# Editing a minibinder against an EF-Tu C-terminal domain protein

The target is a translation elongation factor EFTu/EF1A C-terminal domain-containing protein from Micrococcales.

Target sequence: MAFGPRDARIRFLTAHEGGRETTPVSGVRSQIELGDFQTSCIVESADGRAELPLGQNVEVQITVLFEEWAGAAFMEAQNVRLYEGAKLVATGTFLDVQSRRADGPSATR

Starting binder: MTIYKFSELTPRQQRLIRRYFRENYPGVPPPSDDTLIAVISDDAEPLHVAFYVKGKLVLTEIPN

Here is the predicted structure of the unmutated complex.
Amino acid sequence: MAFGPRDARIRFLTAHEGGRETTPVSGVRSQIELGDFQTSCIVESADGRAELPLGQNVEVQITVLFEEWAGAAFMEAQNVRLYEGAKLVATGTFLDVQSRRADGPSATR
Amino acid sequence: MTIYKFSELTPRQQRLIRRYFRENYPGVPPPSDDTLIAVISDDAEPLHVAFYVKGKLVLTEIPN
């Protein structure tokens, strides 16, 4: 695995919202938007569930596959937008943003 | 990472990338001979590539 995981709370869009037709399983492969590019990631349930229900907030762990090319942008991301091809399939936020940013310079030593 | 024209890729790589476009970007024209494809990792399995589609850079693996 290239880089991660980061904890996030996301919601998979329903089919009516233009998202997936079927409920994804934990470990689903997706593409995360990082500014002006998107890249491969793995989305796993944070609490051991086998599936990631559509239409409701779920806690997940997200890992990007290409640390060299995506790791810095991934570390700085605050929002989650997941795609499968051109289709937006999930939105949410990373849960560790406040911890990384609120710690300030002295906490990063 | 090495940037190739699509026509410079192996027939197998071309088939995998065409399938990827067909499956993930329906309605988008498939790569032409001059489309630029970055191969991130030589001989990697699965194939690791980057390319532009619909104005966005996509960095992805493409399984067999």
């Amino acid at each position: 695995m290239a880089f991660g995981p980061r904890d996030a709370r996301i919601r998979f869009l329903t089919a009516h919202e233009g998202g997936r037709e079927t409920t994804p399983v934990s470990g689903v492969r997706s593409q995360i938007e990082l500014g002006d590019f998107q890249t491969s990631c793995i989305v796993e349930s944070a609490d051991g569930r086998a599936e990631l229900p559509l239409g409701q907030n779920v806690e997940v762990q997200i890992t990007v596959l290409f640390e060299e090319w995506a790791g810095a942008a991934f570390m700085e991301a605050q929002n989650v937008r997941l795609y499968e091809g051109a289709k937006l399939v999930a939105t949410g936020t990373f849960l560790d943003v406040q911890s990384r940013r609120a710690d300030g310079p002295s906490a990063t030593r | 990472m090495t940037i190739y024209k699509f026509s410079e890729l192996t027939p197998r790589q071309q088939r995998l990338i065409r399938r990827y476009f067909r499956e993930n970007y329906p309605g988008v024209p498939p790569p032409s001979d001059d489309t630029l494809i970055a191969v991130i990792s030589d001989d990697a399995e699965p194939l690791h590539v980057a390319f532009y589609v619909k104005g966005k850079l996509v960095l992805t693996e493409i399984p067999n």

Every structure and every change in binding described here is computed by a model, not measured.

1. Does editing the binder with K54→Y, K56→M, T60→H and E61→Y undermine what the starting design does well? Result: yes, predicted binding falls sharply, so the starting design remains the parent, the best so far and the base for each new variant. In the parent, K56 and E61 form salt bridges with target E33 and R29, T60 hydrogen-bonds to target Q31 and S40, and K54 grazes target A86. The variant has no reliable bound structure. Losing the charge pairs may contribute, but no edit can be singled out.

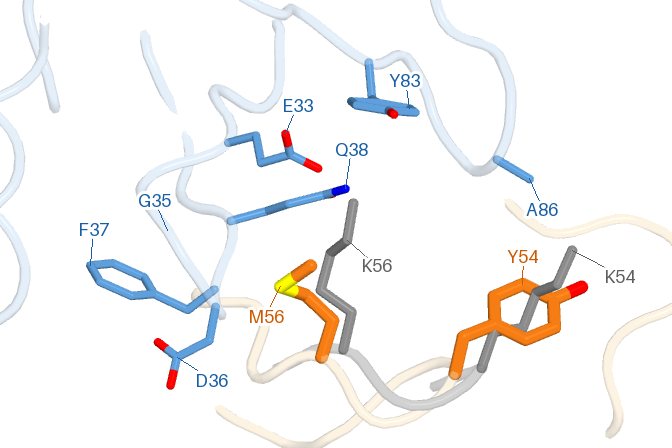
Binder edits K56→M and K54→Y near target E33, F37, Q38 and A86, with old side chains gray, new ones orange and target residues blue. In every panel, a dashed line is a polar contact in that particular model; the text counts only contacts that most of the models share.

2. Is the Y25→D variant going to bind the target worse? Result: yes, it is predicted to be far worse. From a binder loop, Y25 lies against target G85 and A86 and hydrogen-bonds to target Q38. With aspartate, the model cannot place the binder confidently. A short, charged side chain probably cannot cover the surface that tyrosine does.

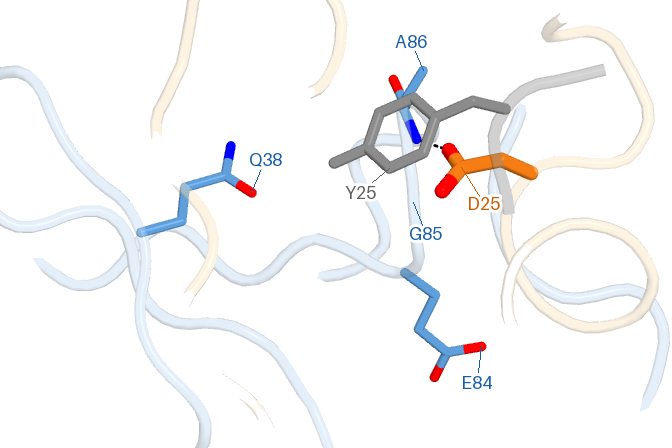
Binder edit Y25→D beside target Q38, E84, G85 and A86.

3. What are M1→V, K56→Q, L59→W and T60→V likely to do to binding? Result: likely diminish it greatly. The parent's M1 and L59 both touch target W69, and L59, in the binder's fourth strand, pairs its backbone with target Q38 and S40. No convincing complex emerges for the variant. Tryptophan may crowd the strand pairing, though the K56 charge and T60 hydroxyl disappear too.

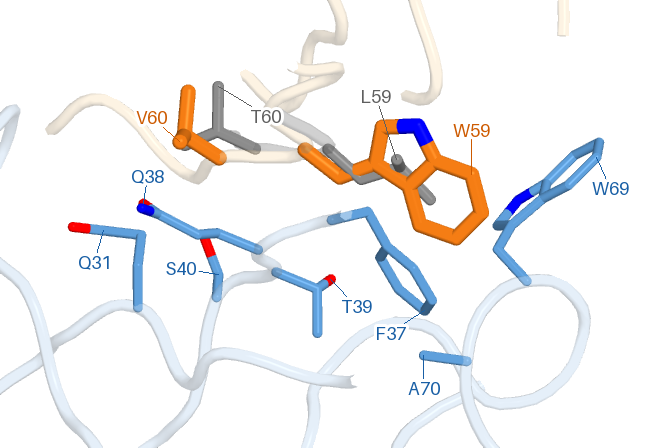
Binder edits L59→W and T60→V with target Q31, T39, S40 and W69.

4. Does the A44→P variant still hold onto the target as well as before? Result: yes, and it is predicted to hold far better, becoming the new parent. Neither residue at this loop position keeps steady contact with the target, although binder Y25 gains a hydrogen bond to the backbone of target G85. Proline restricts backbone motion and may steady the fold, but the contacts alone do not explain so large a gain.

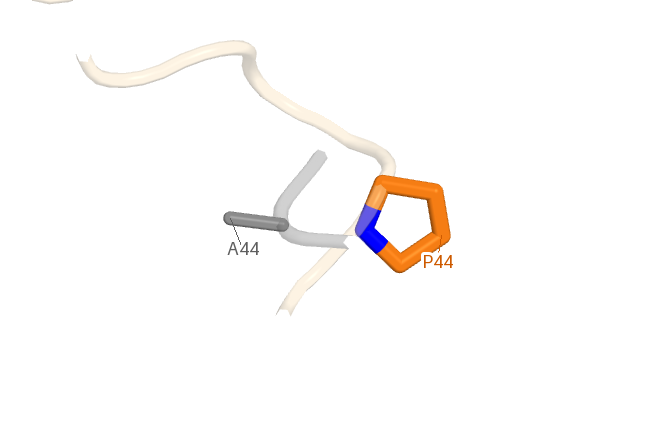
Binder edit A44→P, with no target residue near enough to show.

5. Does L57→Y weaken or strengthen binding? Result: neither; predicted binding is about steady, and the parent stays. Like leucine, tyrosine at this fourth-strand position rests on target F37 and pairs its backbone with target Q38. It adds a backbone hydrogen bond to target D36, while binder K56 loses its packing against target F37 and Q38.

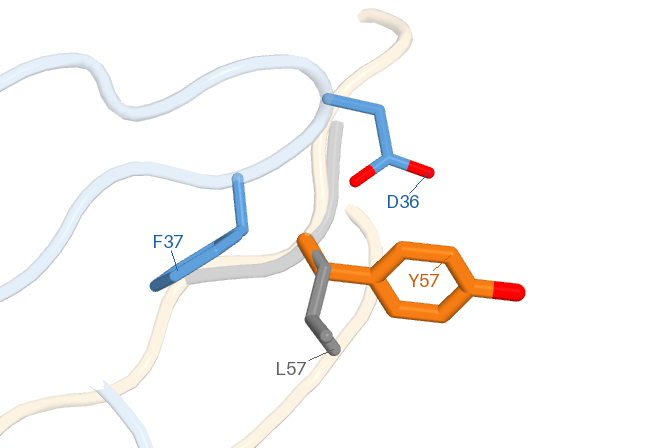
Binder edit L57→Y next to target D36 and F37.

6. Would dropping I40→L from the panel mean missing a better binder? Result: yes; it is predicted to bind better, and joins P44 in the parent. Both isoleucine and leucine reach from a binder loop to target W69. Leucine branches farther from the backbone, which may let it sit more comfortably against the flat, largely nonpolar ring.

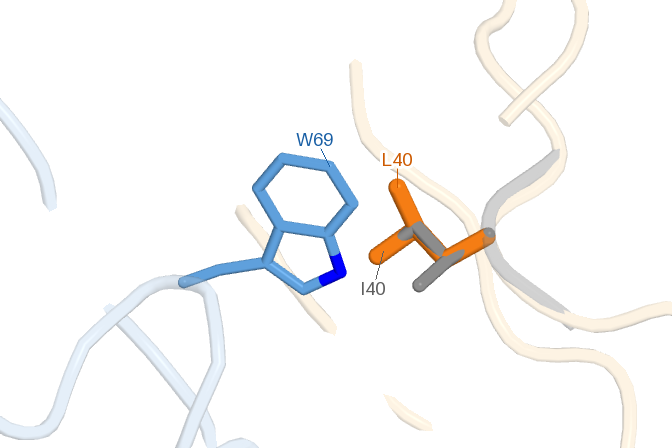
Binder edit I40→L beside target W69.

7. Does Y25→T undermine what the parent already does well? Result: yes, severely, according to the model. The tyrosine covers target G85 and A86 and hydrogen-bonds to target Q38 and the G85 backbone. Threonine leaves the binder without a dependable placement. It also has a hydroxyl, but probably lacks the reach and broad face to stand in.

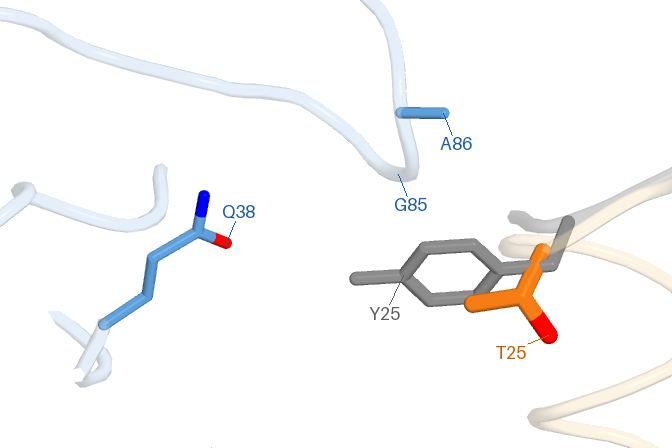
Binder edit Y25→T with target Q38, G85 and A86.

8. Is a variant with Y25→R, H48→E, L57→I and T60→I going to bind worse? Result: yes, far worse in the prediction. Besides the Y25 contacts, the parent sets H48 against target F66, L57 against target F37, and T60 in hydrogen bonds with target Q31 and S40. How the variant would sit is uncertain. Losing Y25 is a plausible cause, but the other edits may also matter.

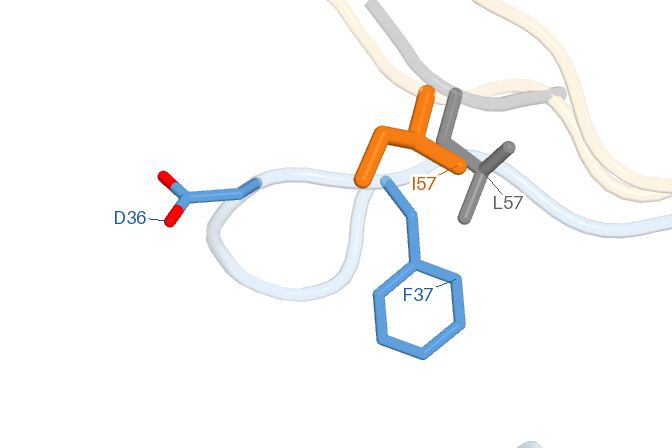
Binder edit L57→I near target D36 and F37.

9. What is L57→Y likely to do now that the parent carries L40? Result: likely almost nothing, and the edit is not kept. Tyrosine again preserves the contacts with target F37 and Q38 and adds a backbone bond to target D36. This time nothing is lost elsewhere, which suggests that an extra hydrogen bond need not improve a design.

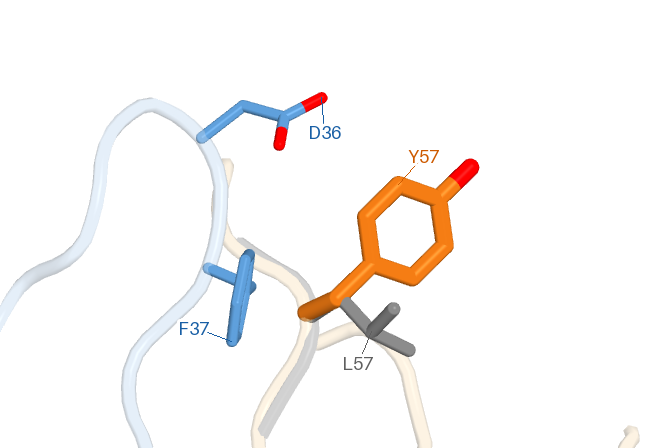
Binder edit L57→Y alongside target D36 and F37.

10. With L57→N, V58→S, L59→Y and T60→Y, does the binder hold on as well as before? Result: no, its predicted hold is much weaker. The strand still pairs with the target, and S58 hydrogen-bonds to target Q31 and Q38. However, N57 gives up the packing against target F37, and Y60 merely leans on target Q31 where threonine bonded to Q31 and S40. Elsewhere, binder M1 loses target W69, while binder Y20 and N24 meet target R29. Backbone pairing appears insufficient without suitable side chains.

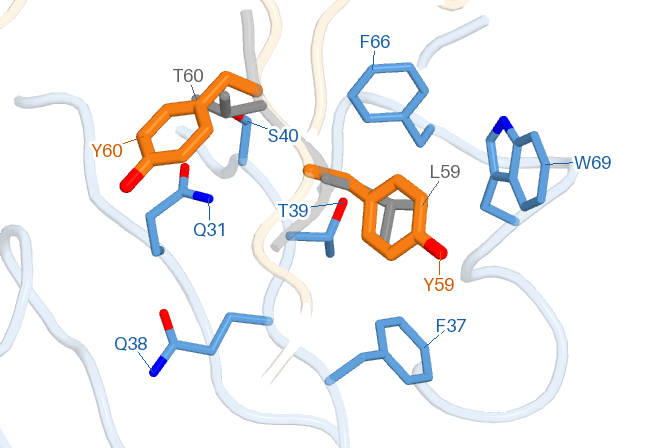
Binder edits L59→Y and T60→Y among target Q31, F37, S40, F66 and W69.

11. Does Y25→R alone weaken or strengthen binding? Result: it greatly weakens predicted binding. The model finds no trustworthy arrangement once tyrosine leaves target Q38, G85 and A86. Arginine is long, yet it fares like aspartate and threonine, suggesting that this site favors tyrosine's flat ring and hydroxyl over length or polarity alone.

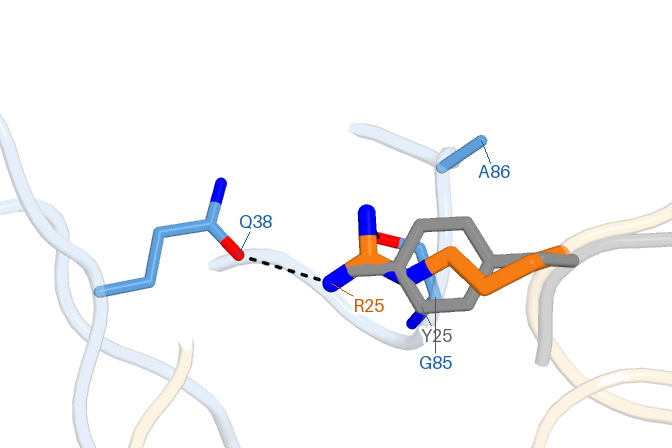
Binder edit Y25→R near target Q38, G85 and A86.

12. Would passing over the variant with M1→A, Y20→F, H48→E and K56→R mean missing a better binder? Result: no, predicted binding declines. A1 still touches target W69, E48 still touches target F66, and R56 keeps the salt bridge to target E33 while adding a hydrogen bond to target Q38. In the binder's helix, F20 lacks tyrosine's faint contact with target Q31. Binder L59 also loses target F37, and binder E61 its backbone hydrogen bond to target S40, so a small shift of the strand may be responsible.

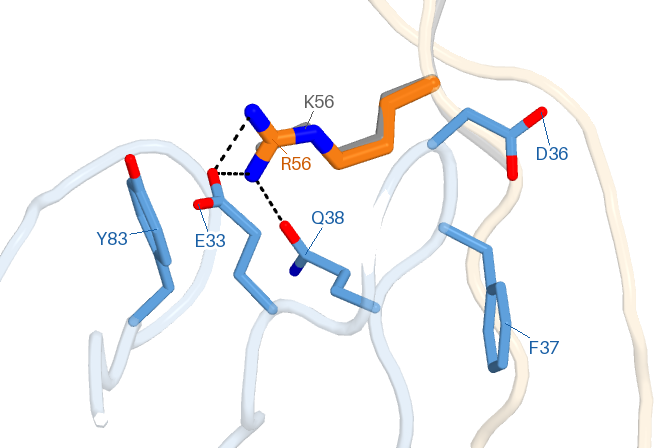
Binder edit K56→R with target E33, F37, Q38 and Y83.

13. Do L40→F, L59→F, T60→E and E61→Q undermine the parent's strengths? Result: yes, modelled binding drops steeply. In the parent, L40 meets target W69, and L59 nestles among target F37, T39, F66 and W69. The variant cannot be placed with confidence. Phenylalanines may be too bulky here, but the edits also replace T60, the partner of target Q31 and S40, and remove the charge facing target R29.

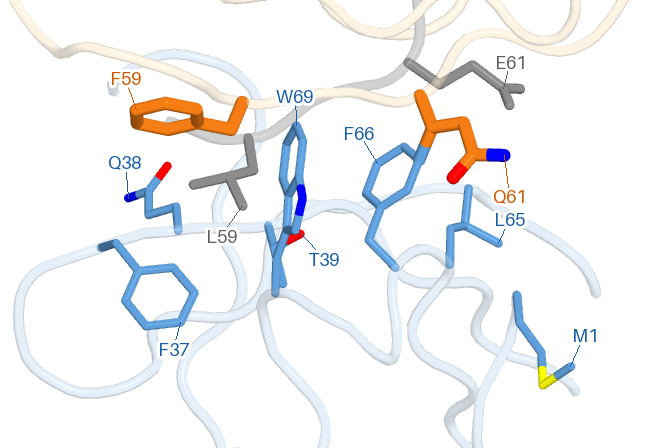
Binder edits L59→F and E61→Q near target F37, T39, L65, F66 and W69.

14. Is a variant with G27→D, V28→E, K56→Y and L57→Y going to bind worse? Result: no, it is predicted to bind better, and all four edits enter the parent. Y56 trades the salt bridge with target E33 for hydrogen bonds to target E33 and Y83, and lies against target E33, F37 and Q38. Y57 adds packing and a backbone bond to target D36, while loop residues 27 and 28 still make no lasting contact. Binder K54 settles against target A86, though binder Y25 and V58 lose contacts with target Q38. Since L57→Y alone changed little, Y56 is a plausible contributor, but no variant isolates it.

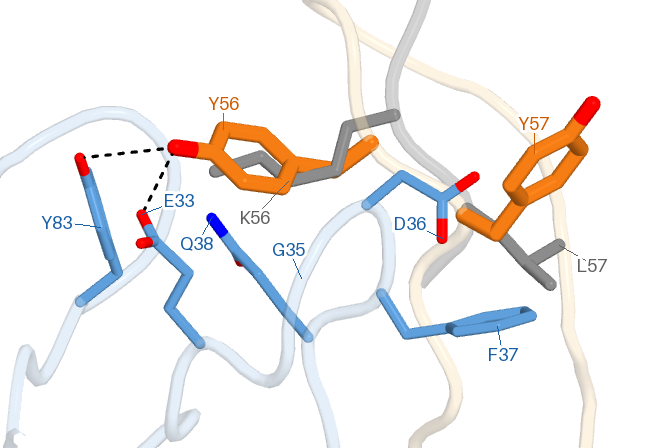
Binder edits K56→Y and L57→Y with target E33, D36, F37, Q38 and Y83.

15. What are Y25→F, L40→F, L59→M and E61→D likely to do to binding? Result: likely reduce it by a wide margin. Much of the interface survives: F25 covers target G85 and A86, F40 meets target W69, and D61 keeps the salt bridge with target R29. M59 loses packing with target T39 and a backbone bond to target Q31, and D61 touches target F66 instead of L65. These modest changes do not clearly explain the size of the drop.

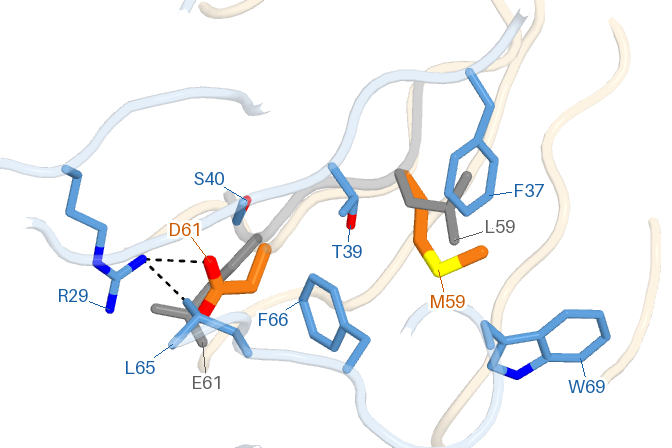
Binder edits L59→M and E61→D among target R29, T39, L65, F66 and W69.

16. With Y20→I, L40→T, Y57→F and E61→Q, does the binder still hold on as well? Result: no, it is expected to hold far less well, and the parent stands. The parent's Y20 brushes target Q31, and its Y57 rests on target D36 and F37. The variant's bound position is unresolved. A small polar residue facing target W69 and the missing charge opposite target R29 are both possible causes.

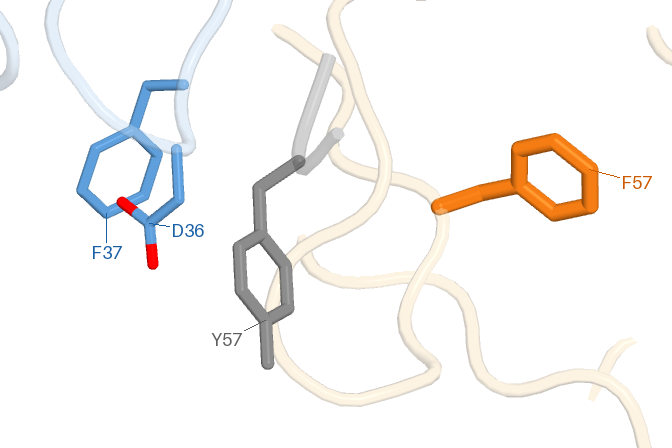
Binder edit Y57→F near target D36 and F37, with the variant overlaid on the parent's pose.

The best design overall is variant 14, which carries G27→D, V28→E, I40→L, A44→P, K56→Y and L57→Y. Its interface is modelled with confidence, and it is predicted to bind far better than the start.

Final binder: MTIYKFSELTPRQQRLIRRYFRENYPDEPPPSDDTLIAVLSDDPEPLHVAFYVKGYYVLTEIPN

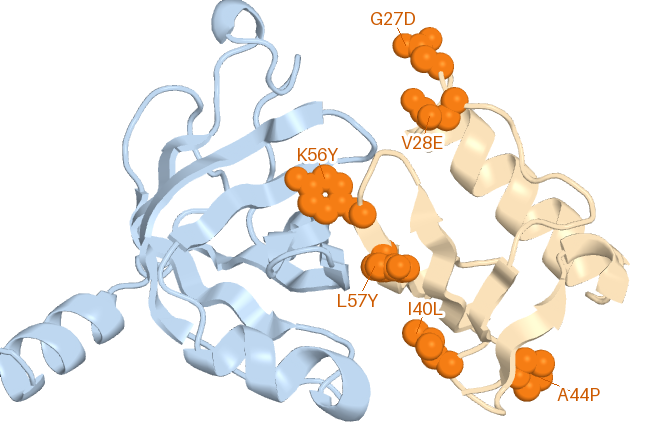
The final complex, with the target pale blue, the binder pale orange and side chains that differ from the start as orange spheres.

What does this target want? The predictions favor a binder strand whose positions 57 and 59 pair backbone to backbone with target D36, Q38 and S40. Along it, the best design keeps leucine at 59 among target F37, F66 and W69, threonine at 60 for target Q31 and S40, and glutamate at 61 opposite target R29. Every variant altering these three positions fares much worse, though always with several edits at once. Position 57 accepts leucine or tyrosine against target F37, and tyrosine at 56 suits target E33 and Y83, at least alongside its companion edits.

Away from the strand, single edits give clearer guidance. The predictions favor binder tyrosine 25 over target G85 and A86, leucine 40 against target W69, and proline 44 despite its lack of steady contact. They argue against short or charged replacements for binder Y25, and against loading positions 59 and 60 with bulky aromatics.